Target, a CARD domain-containing protein from Pseudocrenilabrinae: FAGASVAKNHFVDERRSKLIQRVSNITPILDDLLQKDFIDEEVYADIRAHKTSQEKMRNLLSHIVKDGDTSKEAFYQVLRKHQKMLIENLIQNSTK

Starting nanobody, numbered sequentially along the chain: EVQLVESGGGLVQAGGSLRLSCVASGIEELSDSIAWYRQPPGNERDWVATIVGDFLMYADSVKGRFTVSRDNAKNTLYLQMNSLEPEDTATYYCWDHDRLIWGQGTLVTVSS

Modelled complex:
Amino acid sequence: FAGASVAKNHFVDERRSKLIQRVSNITPILDDLLQKDFIDEEVYADIRAHKTSQEKMRNLLSHIVKDGDTSKEAFYQVLRKHQKMLIENLIQNSTK
Amino acid sequence: EVQLVESGGGLVQAGGSLRLSCVASGIEELSDSIAWYRQPPGNERDWVATIVGDFLMYADSVKGRFTVSRDNAKNTLYLQMNSLEPEDTATYYCWDHDRLIWGQGTLVTVSS
């Protein structure tokens, strides 16, 4: 089944698996989100306690998605700031 | 100097529609990632919608009523606003994510 179109959701939802796989330096992203009050100190500490970047990203995404589309947008902007080349690549590439 | 210029605001009755435009001044192009924000009277700016590539992203409060689009040939960002409600009353701004600049804003007033 190829070529079927799915209505697009937020970039963060549509690229969840790639973000988990490819974002490795998450600490600056967490710092920025904390500064902007999109996560609190408890969430920040919990995410940092995970051992792999994949688990940190997975946990962060769980919090971001639960908080709704305004939080997803804030996360998108922070991702674009810190990981611009990766984010542009993920924007240009179609879903496989 | 690059400036963003919004237009299309005005007074409209509840249930009505408006289309806002945002253009970049001079010979500059709008960045690939551009957003609409709005500032209700006496409140902070709230995110409304973002367009980047094929992604159209909306705040929950406007989904199904607002549509963001762009015309690259005209270097123009649009916001189509349908089924307007009094709570949509605000000054609407465009925001360029790469240049980090705001437009001057255009006022939308929705009367009941």

All structures and binding outcomes here are computed predictions, with no measurements behind them.

## Candidate 1: V52->F and D98->L

The binder's V52, in CDR2, rests against target Y76 and I91, while its D98, in CDR3, forms salt bridges with target R80 and K84. With V52->F and D98->L together, predicted affinity is far lower, and no reliable binding pose emerges. Leucine cannot pair with the positive charges, and phenylalanine may crowd the space valine fills, but the two effects cannot be separated.

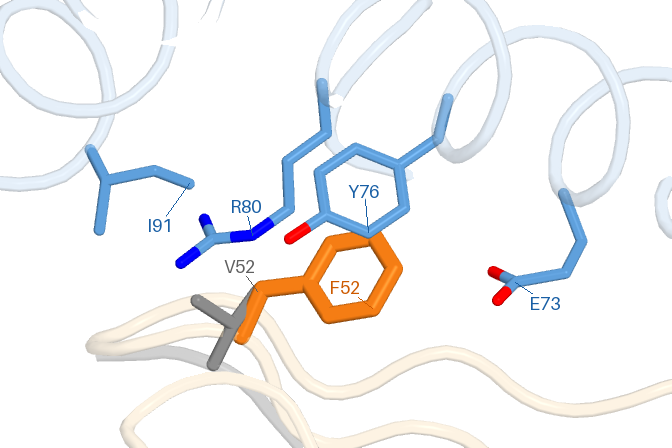
V52->F overlaid on the earlier pose near target E73, Y76, R80 and I91, with the old side chain gray, the new one orange and target residues blue. Only one of the repeated predictions is pictured each time, with dashes for its possible hydrogen bonds; the description keeps to bonds found in a majority of the models.

## Candidate 2: L100->E

L100->E adds a charge at a CDR3 position with no lasting target contact. The predicted effect is neutral, and the starting design remains the incumbent. The glutamate does not engage the target either, which probably explains the tolerance.

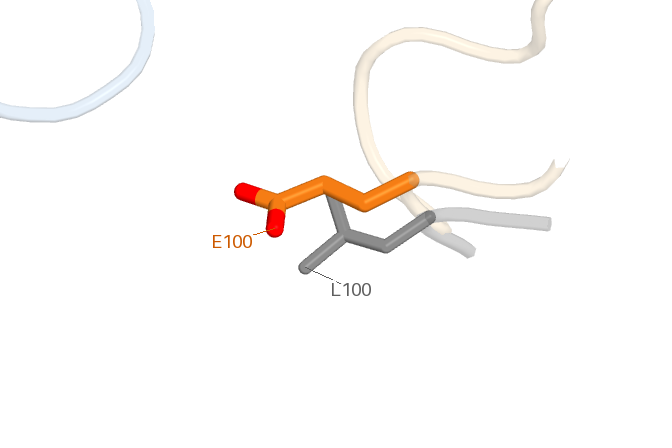
L100->E, with no target residue near enough to show.

## Candidate 3: S31->D

S31->D replaces a CDR1 serine that has no stable partner on the target. Predicted affinity is lower, so the mutation is dropped. The aspartate also finds no partner, and the contacts do not explain the decline.

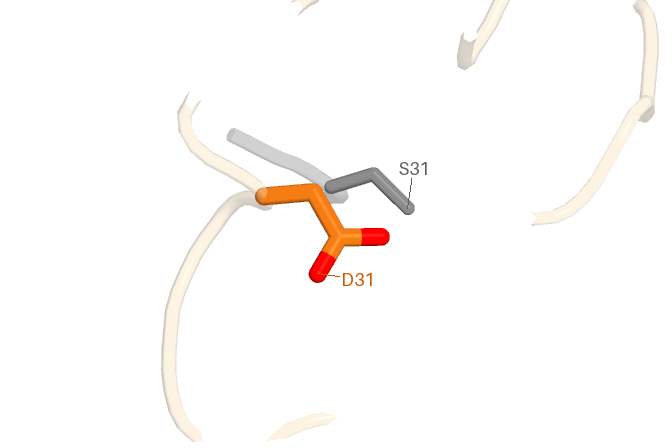
S31->D, with no target residue within drawing range.

## Candidate 4: V52->M and D98->Q

V52->M lengthens the side chain lying against target Y76 and I91, and D98->Q neutralizes the partner of target R80 and K84. The predicted effect is strongly negative, and the binder cannot be placed with confidence. Glutamine is polar but makes no salt bridge, so lost charge is a plausible cause, although methionine may also fit poorly.

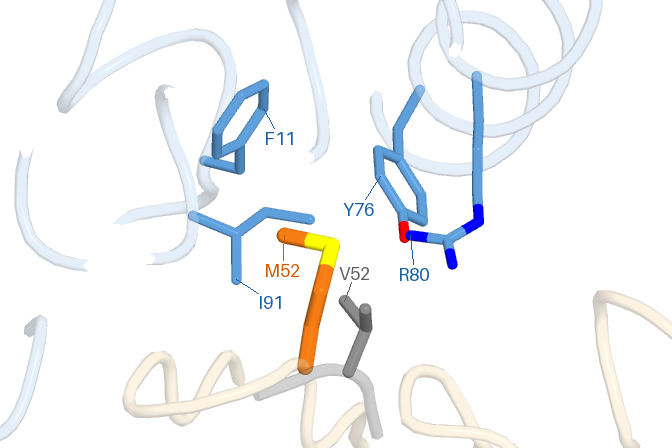
V52->M among target F11, Y76, R80 and I91.

## Candidate 5: G53->N

G53->N gives a side chain to a CDR2 glycine that only grazes target I91. Predicted affinity is higher, and this candidate becomes the incumbent.

The asparagine merely brushes target I91 and Q92. Elsewhere, binder W47 gains contact with target H10, a backbone hydrogen bond to target T70 and a hydrogen bond to target E73. Binder V52, F55 and K63 lose their links to target Y76, E14 and D69, respectively. Replacing a flexible glycine may help by shifting how the loop and framework settle.

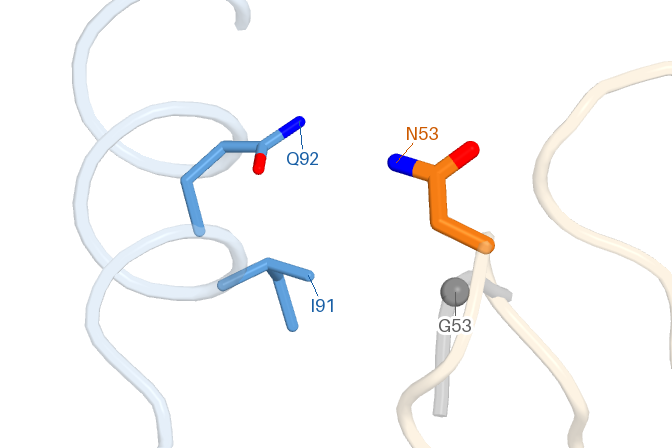
G53->N beside target I91 and Q92.

## Candidate 6: F55->Y and L100->E

F55->Y adds a hydroxyl to a CDR2 ring that touches target A7, F11, I91 and S94, while L100->E again alters a residue outside the interface. The predicted effect is positive, and both mutations carry forward.

The tyrosine stays against target F11, I91 and S94, the glutamate remains unengaged, and binder D54 loses contact with target A4. Since L100->E alone is neutral in the starting design, the tyrosine is the likelier contributor. It may suit a partly exposed hydrophobic patch, though no new contact accounts for the gain.

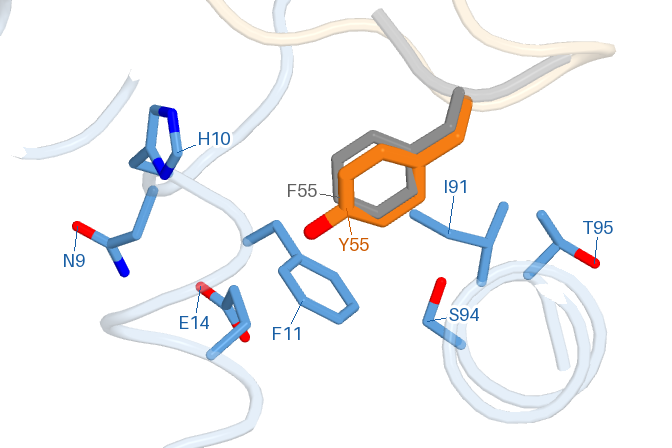
F55->Y with nearby target residues including F11, E14, I91 and S94.

## Candidate 7: E29->I

E29->I makes a CDR1 position hydrophobic where glutamate has no persistent target contact. Predicted affinity is essentially unchanged, and the incumbent stays. Isoleucine likewise remains off the target, and a new contact between binder D54 and target G3 brings no evident benefit.

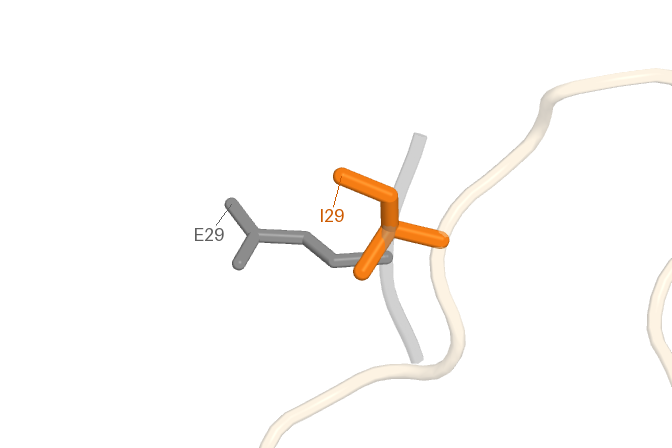
E29->I, with no target residue close enough to appear.

## Candidate 8: Y55->F and D98->L

Y55->F removes the hydroxyl from the ring on target F11, I91 and S94, and D98->L removes the carboxylate paired with target R80 and K84. The result is a much lower predicted affinity.

Phenylalanine still touches target F11 and I91, but leucine holds no stable contact. Target R80 leaves binder S33 and pairs with binder D32, apparently an inadequate substitute. Losing the D98 salt bridges probably matters most, though reverting the tyrosine may add to the cost.

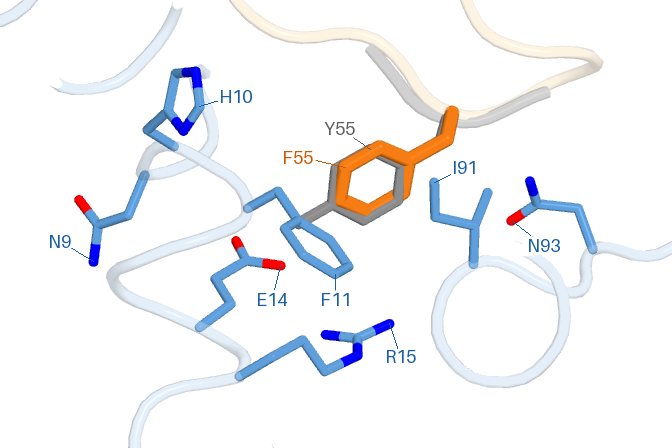
Y55->F with surrounding target residues including H10, F11, E14 and I91.

## Candidate 9: S33->R and D98->K

The binder's S33, in CDR1, hydrogen-bonds to target Y76 and lies against target R80, while binder D98 pairs with target R80 and K84. S33->R and D98->K have a large negative predicted effect, leaving no dependable pose. Both put long, positive side chains beside a positive target patch, so repulsion and crowding are likely, with each mutation's share unknown.

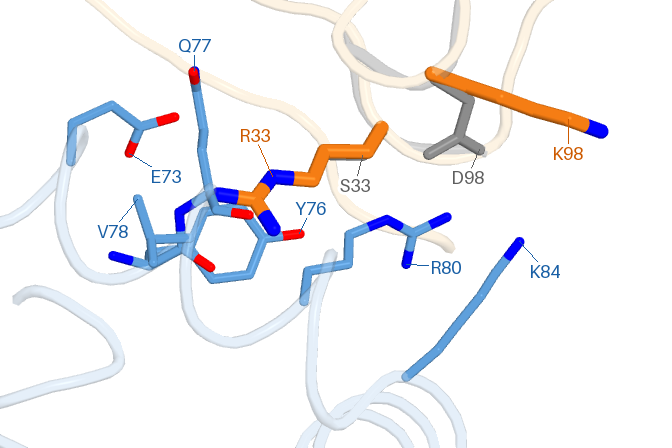
S33->R and D98->K overlaid on the earlier pose, near target Y76, Q77, R80 and K84.

## Candidate 10: S31->D and H97->T

S31->D, at a position without steady contact, accompanies H97->T in CDR3. The histidine lies against target Q77 and R80, hydrogen-bonding to the backbone of the former and also to the latter. Predicted affinity comes out higher, and both mutations enter the incumbent.

Threonine keeps only the contact with target Q77, and the aspartate stays unengaged. Binder V52 regains target Y76, while binder L56 and S69 pick up target A4 and F1, respectively. A smaller residue at 97 may let the binder settle more favorably. S31->D alone is unfavorable in the starting design, which points toward threonine, but H97->T is not tested by itself.

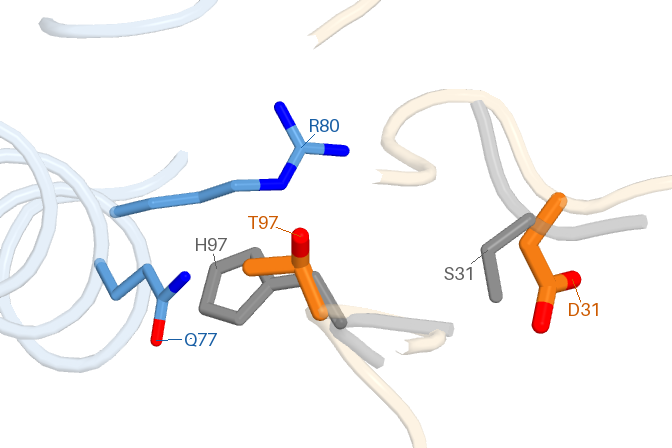
H97->T and S31->D, shown with target Q77 and R80.

## Candidate 11: A35->D and D98->T

A35->D changes a CDR1 alanine that lightly touches target E73, and D98->T replaces the salt-bridge partner of target R80 and K84. Predicted affinity is far lower than the incumbent's.

The new aspartate sits near the like charge of target E73, and binder W47 loses its hydrogen bond to that glutamate. Threonine only skims target R80, which pairs with binder D32, while binder S33 releases target Y76 and R80. Added repulsion and lost attraction probably both contribute.

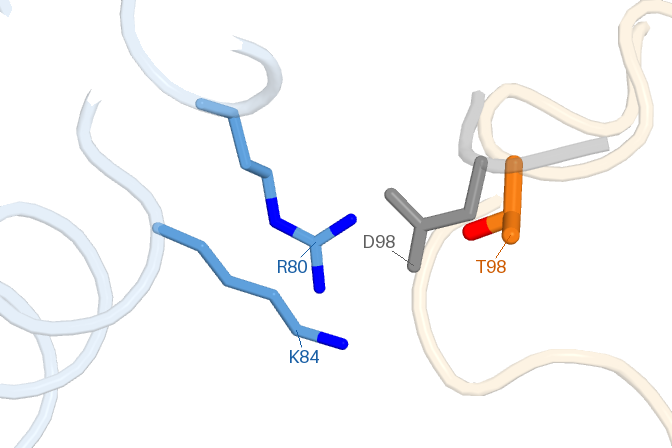
D98->T next to target R80 and K84.

## Candidate 12: L56->F

L56->F enlarges a CDR2 leucine that lies along target F1, A4, S5 and V6 and makes backbone hydrogen bonds with target S5 and A7. The predicted effect is negligible, and leucine is retained.

Phenylalanine keeps no steady contact, and binder V52, D54 and Y58 lose their links to target Y76, S5 and V6, respectively. That so much can go at little cost suggests the target's N-terminal loop adds little to predicted affinity.

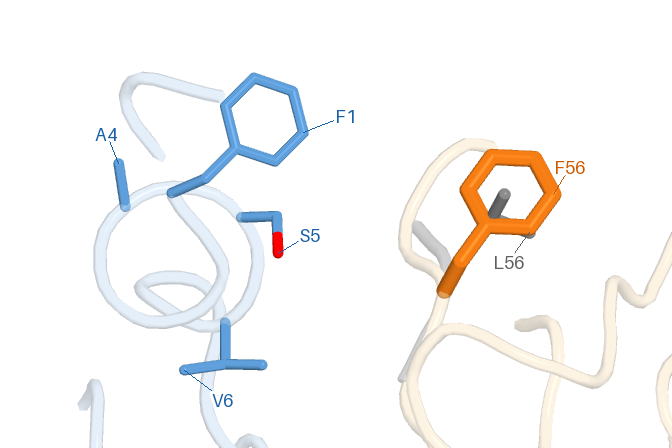
L56->F alongside target F1, A4, S5 and V6.

## Candidate 13: I34->M and N53->L

I34->M in CDR1 and N53->L in CDR2 change residues that do not consistently reach the target in the incumbent. Predicted affinity stays about level, and neither is kept.

Methionine remains out of contact, while leucine meets target Q92. Binder D54 and Y55 reach target T95, and Y55 hydrogen-bonds to the backbone of target N9, but some CDR2 contacts with target A4, S5 and A7 disappear. These changes may offset one another or simply matter little.

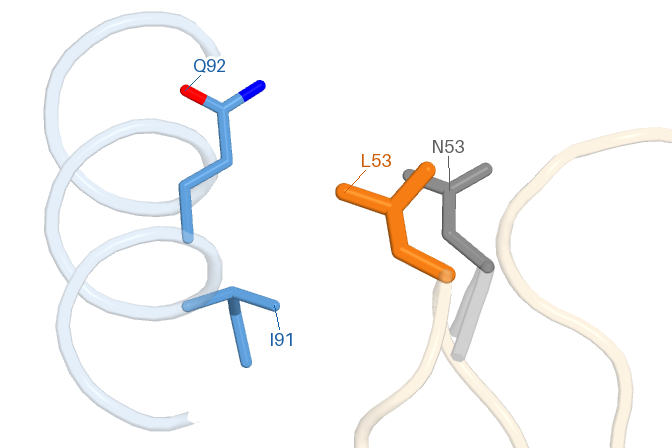
N53->L near target I91 and Q92.

## Candidate 14: D54->T and T97->W

D54->T alters a CDR2 residue whose backbone hydrogen-bonds with that of target S5, and T97->W puts a large ring where threonine touches target Q77. The pair has a negative predicted effect.

Binder T54 has no lasting contact. Tryptophan spreads across target K36, F38, A74 and Q77, while binder S33 loses target Y76 and R80. Binder D32 also moves clear of the like charge of target E88. The ring may gain its own contacts by displacing more useful ones, although D54->T could share responsibility.

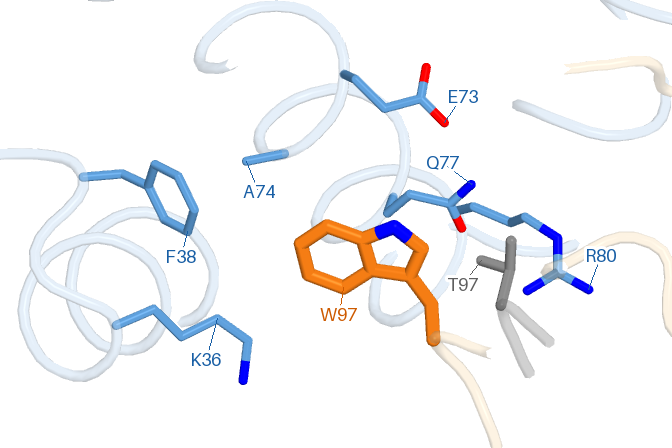
T97->W amid target K36, F38, E73, A74, Q77 and R80.

## Candidate 15: S33->N and Y58->W

S33->N enlarges the serine that hydrogen-bonds to target Y76 and touches target R80. Y58->W enlarges a CDR2 ring resting on target V6. Together they give a sharply lower predicted affinity.

Asparagine preserves the serine's interactions and also presses against target Y76, whereas tryptophan finds no stable partner. Binder D54 and L56 lose their backbone hydrogen bonds to target S5, and binder Y55 leaves target A7. Similar loop losses are tolerated in candidate 12, so the contacts do not fully explain the size of this drop.

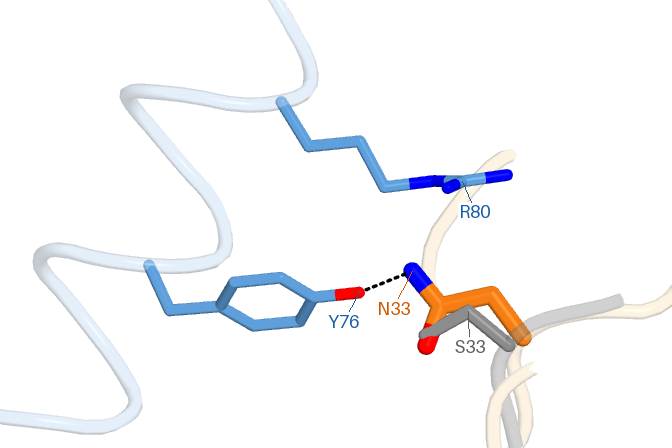
S33->N beside target Y76 and R80.

## Candidate 16: N53->S

N53->S shortens a CDR2 side chain with no steady target contact. There is no appreciable change in predicted affinity, so asparagine stays.

Serine grazes target I91, and binder Y55 gains contact with target K8 and a hydrogen bond to the backbone of target N9. Binder D32, V52 and D54 draw away from target E88, Y76 and S5, respectively. Asparagine, serine and leucine (tested with I34->M) fare alike, suggesting that replacing glycine matters more than the particular side chain.

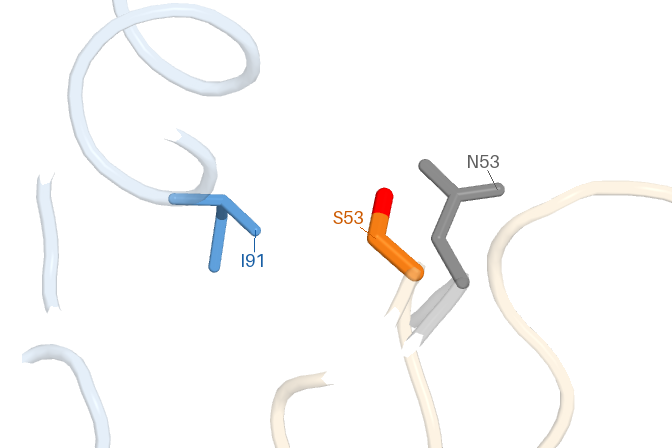
N53->S next to target I91.

## Resulting design and design guidance

The best design overall is candidate 10, which carries S31->D, G53->N, F55->Y, H97->T and L100->E. Its predicted affinity is far higher than the starting design's, and its interface is modelled with confidence.

Final sequence: EVQLVESGGGLVQAGGSLRLSCVASGIEELDDSIAWYRQPPGNERDWVATIVNDYLMYADSVKGRFTVSRDNAKNTLYLQMNSLEPEDTATYYCWDTDREIWGQGTLVTVSS

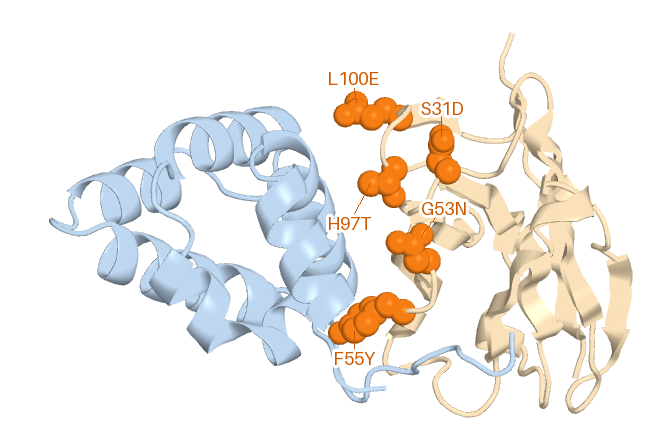
The whole final complex, with the target pale blue, the binder pale orange and side chains that differ from the start as orange spheres.

The predictions favor an aspartate at binder position 98, facing target R80 and K84. Every candidate that replaces it fares far worse, although each also carries a second mutation. Nearby, they favor small polar residues: binder S33 against target Y76 and R80, and binder T97 against target Q77.

On the hydrophobic patch of target F11, Y76 and I91, the favored binder residues are a compact V52, an aromatic Y55 and the unvaried M57, with something other than glycine at 53. Binder W47 and T50 hydrogen-bond to target E73, and binder Y37 and W95 to target Q77, though no mutation tests their importance. Binder positions 29, 56 and 100 tolerate the substitutions tried.

The predictions disfavor candidates that put positive charge near target R80 and K84, negative charge beside target E73, or more bulk at binder positions 33, 52, 58 or 97, with all of this evidence coming from paired mutations. They favor preserving the charge pairing and close fit on the target's helices over adding contacts at the edges.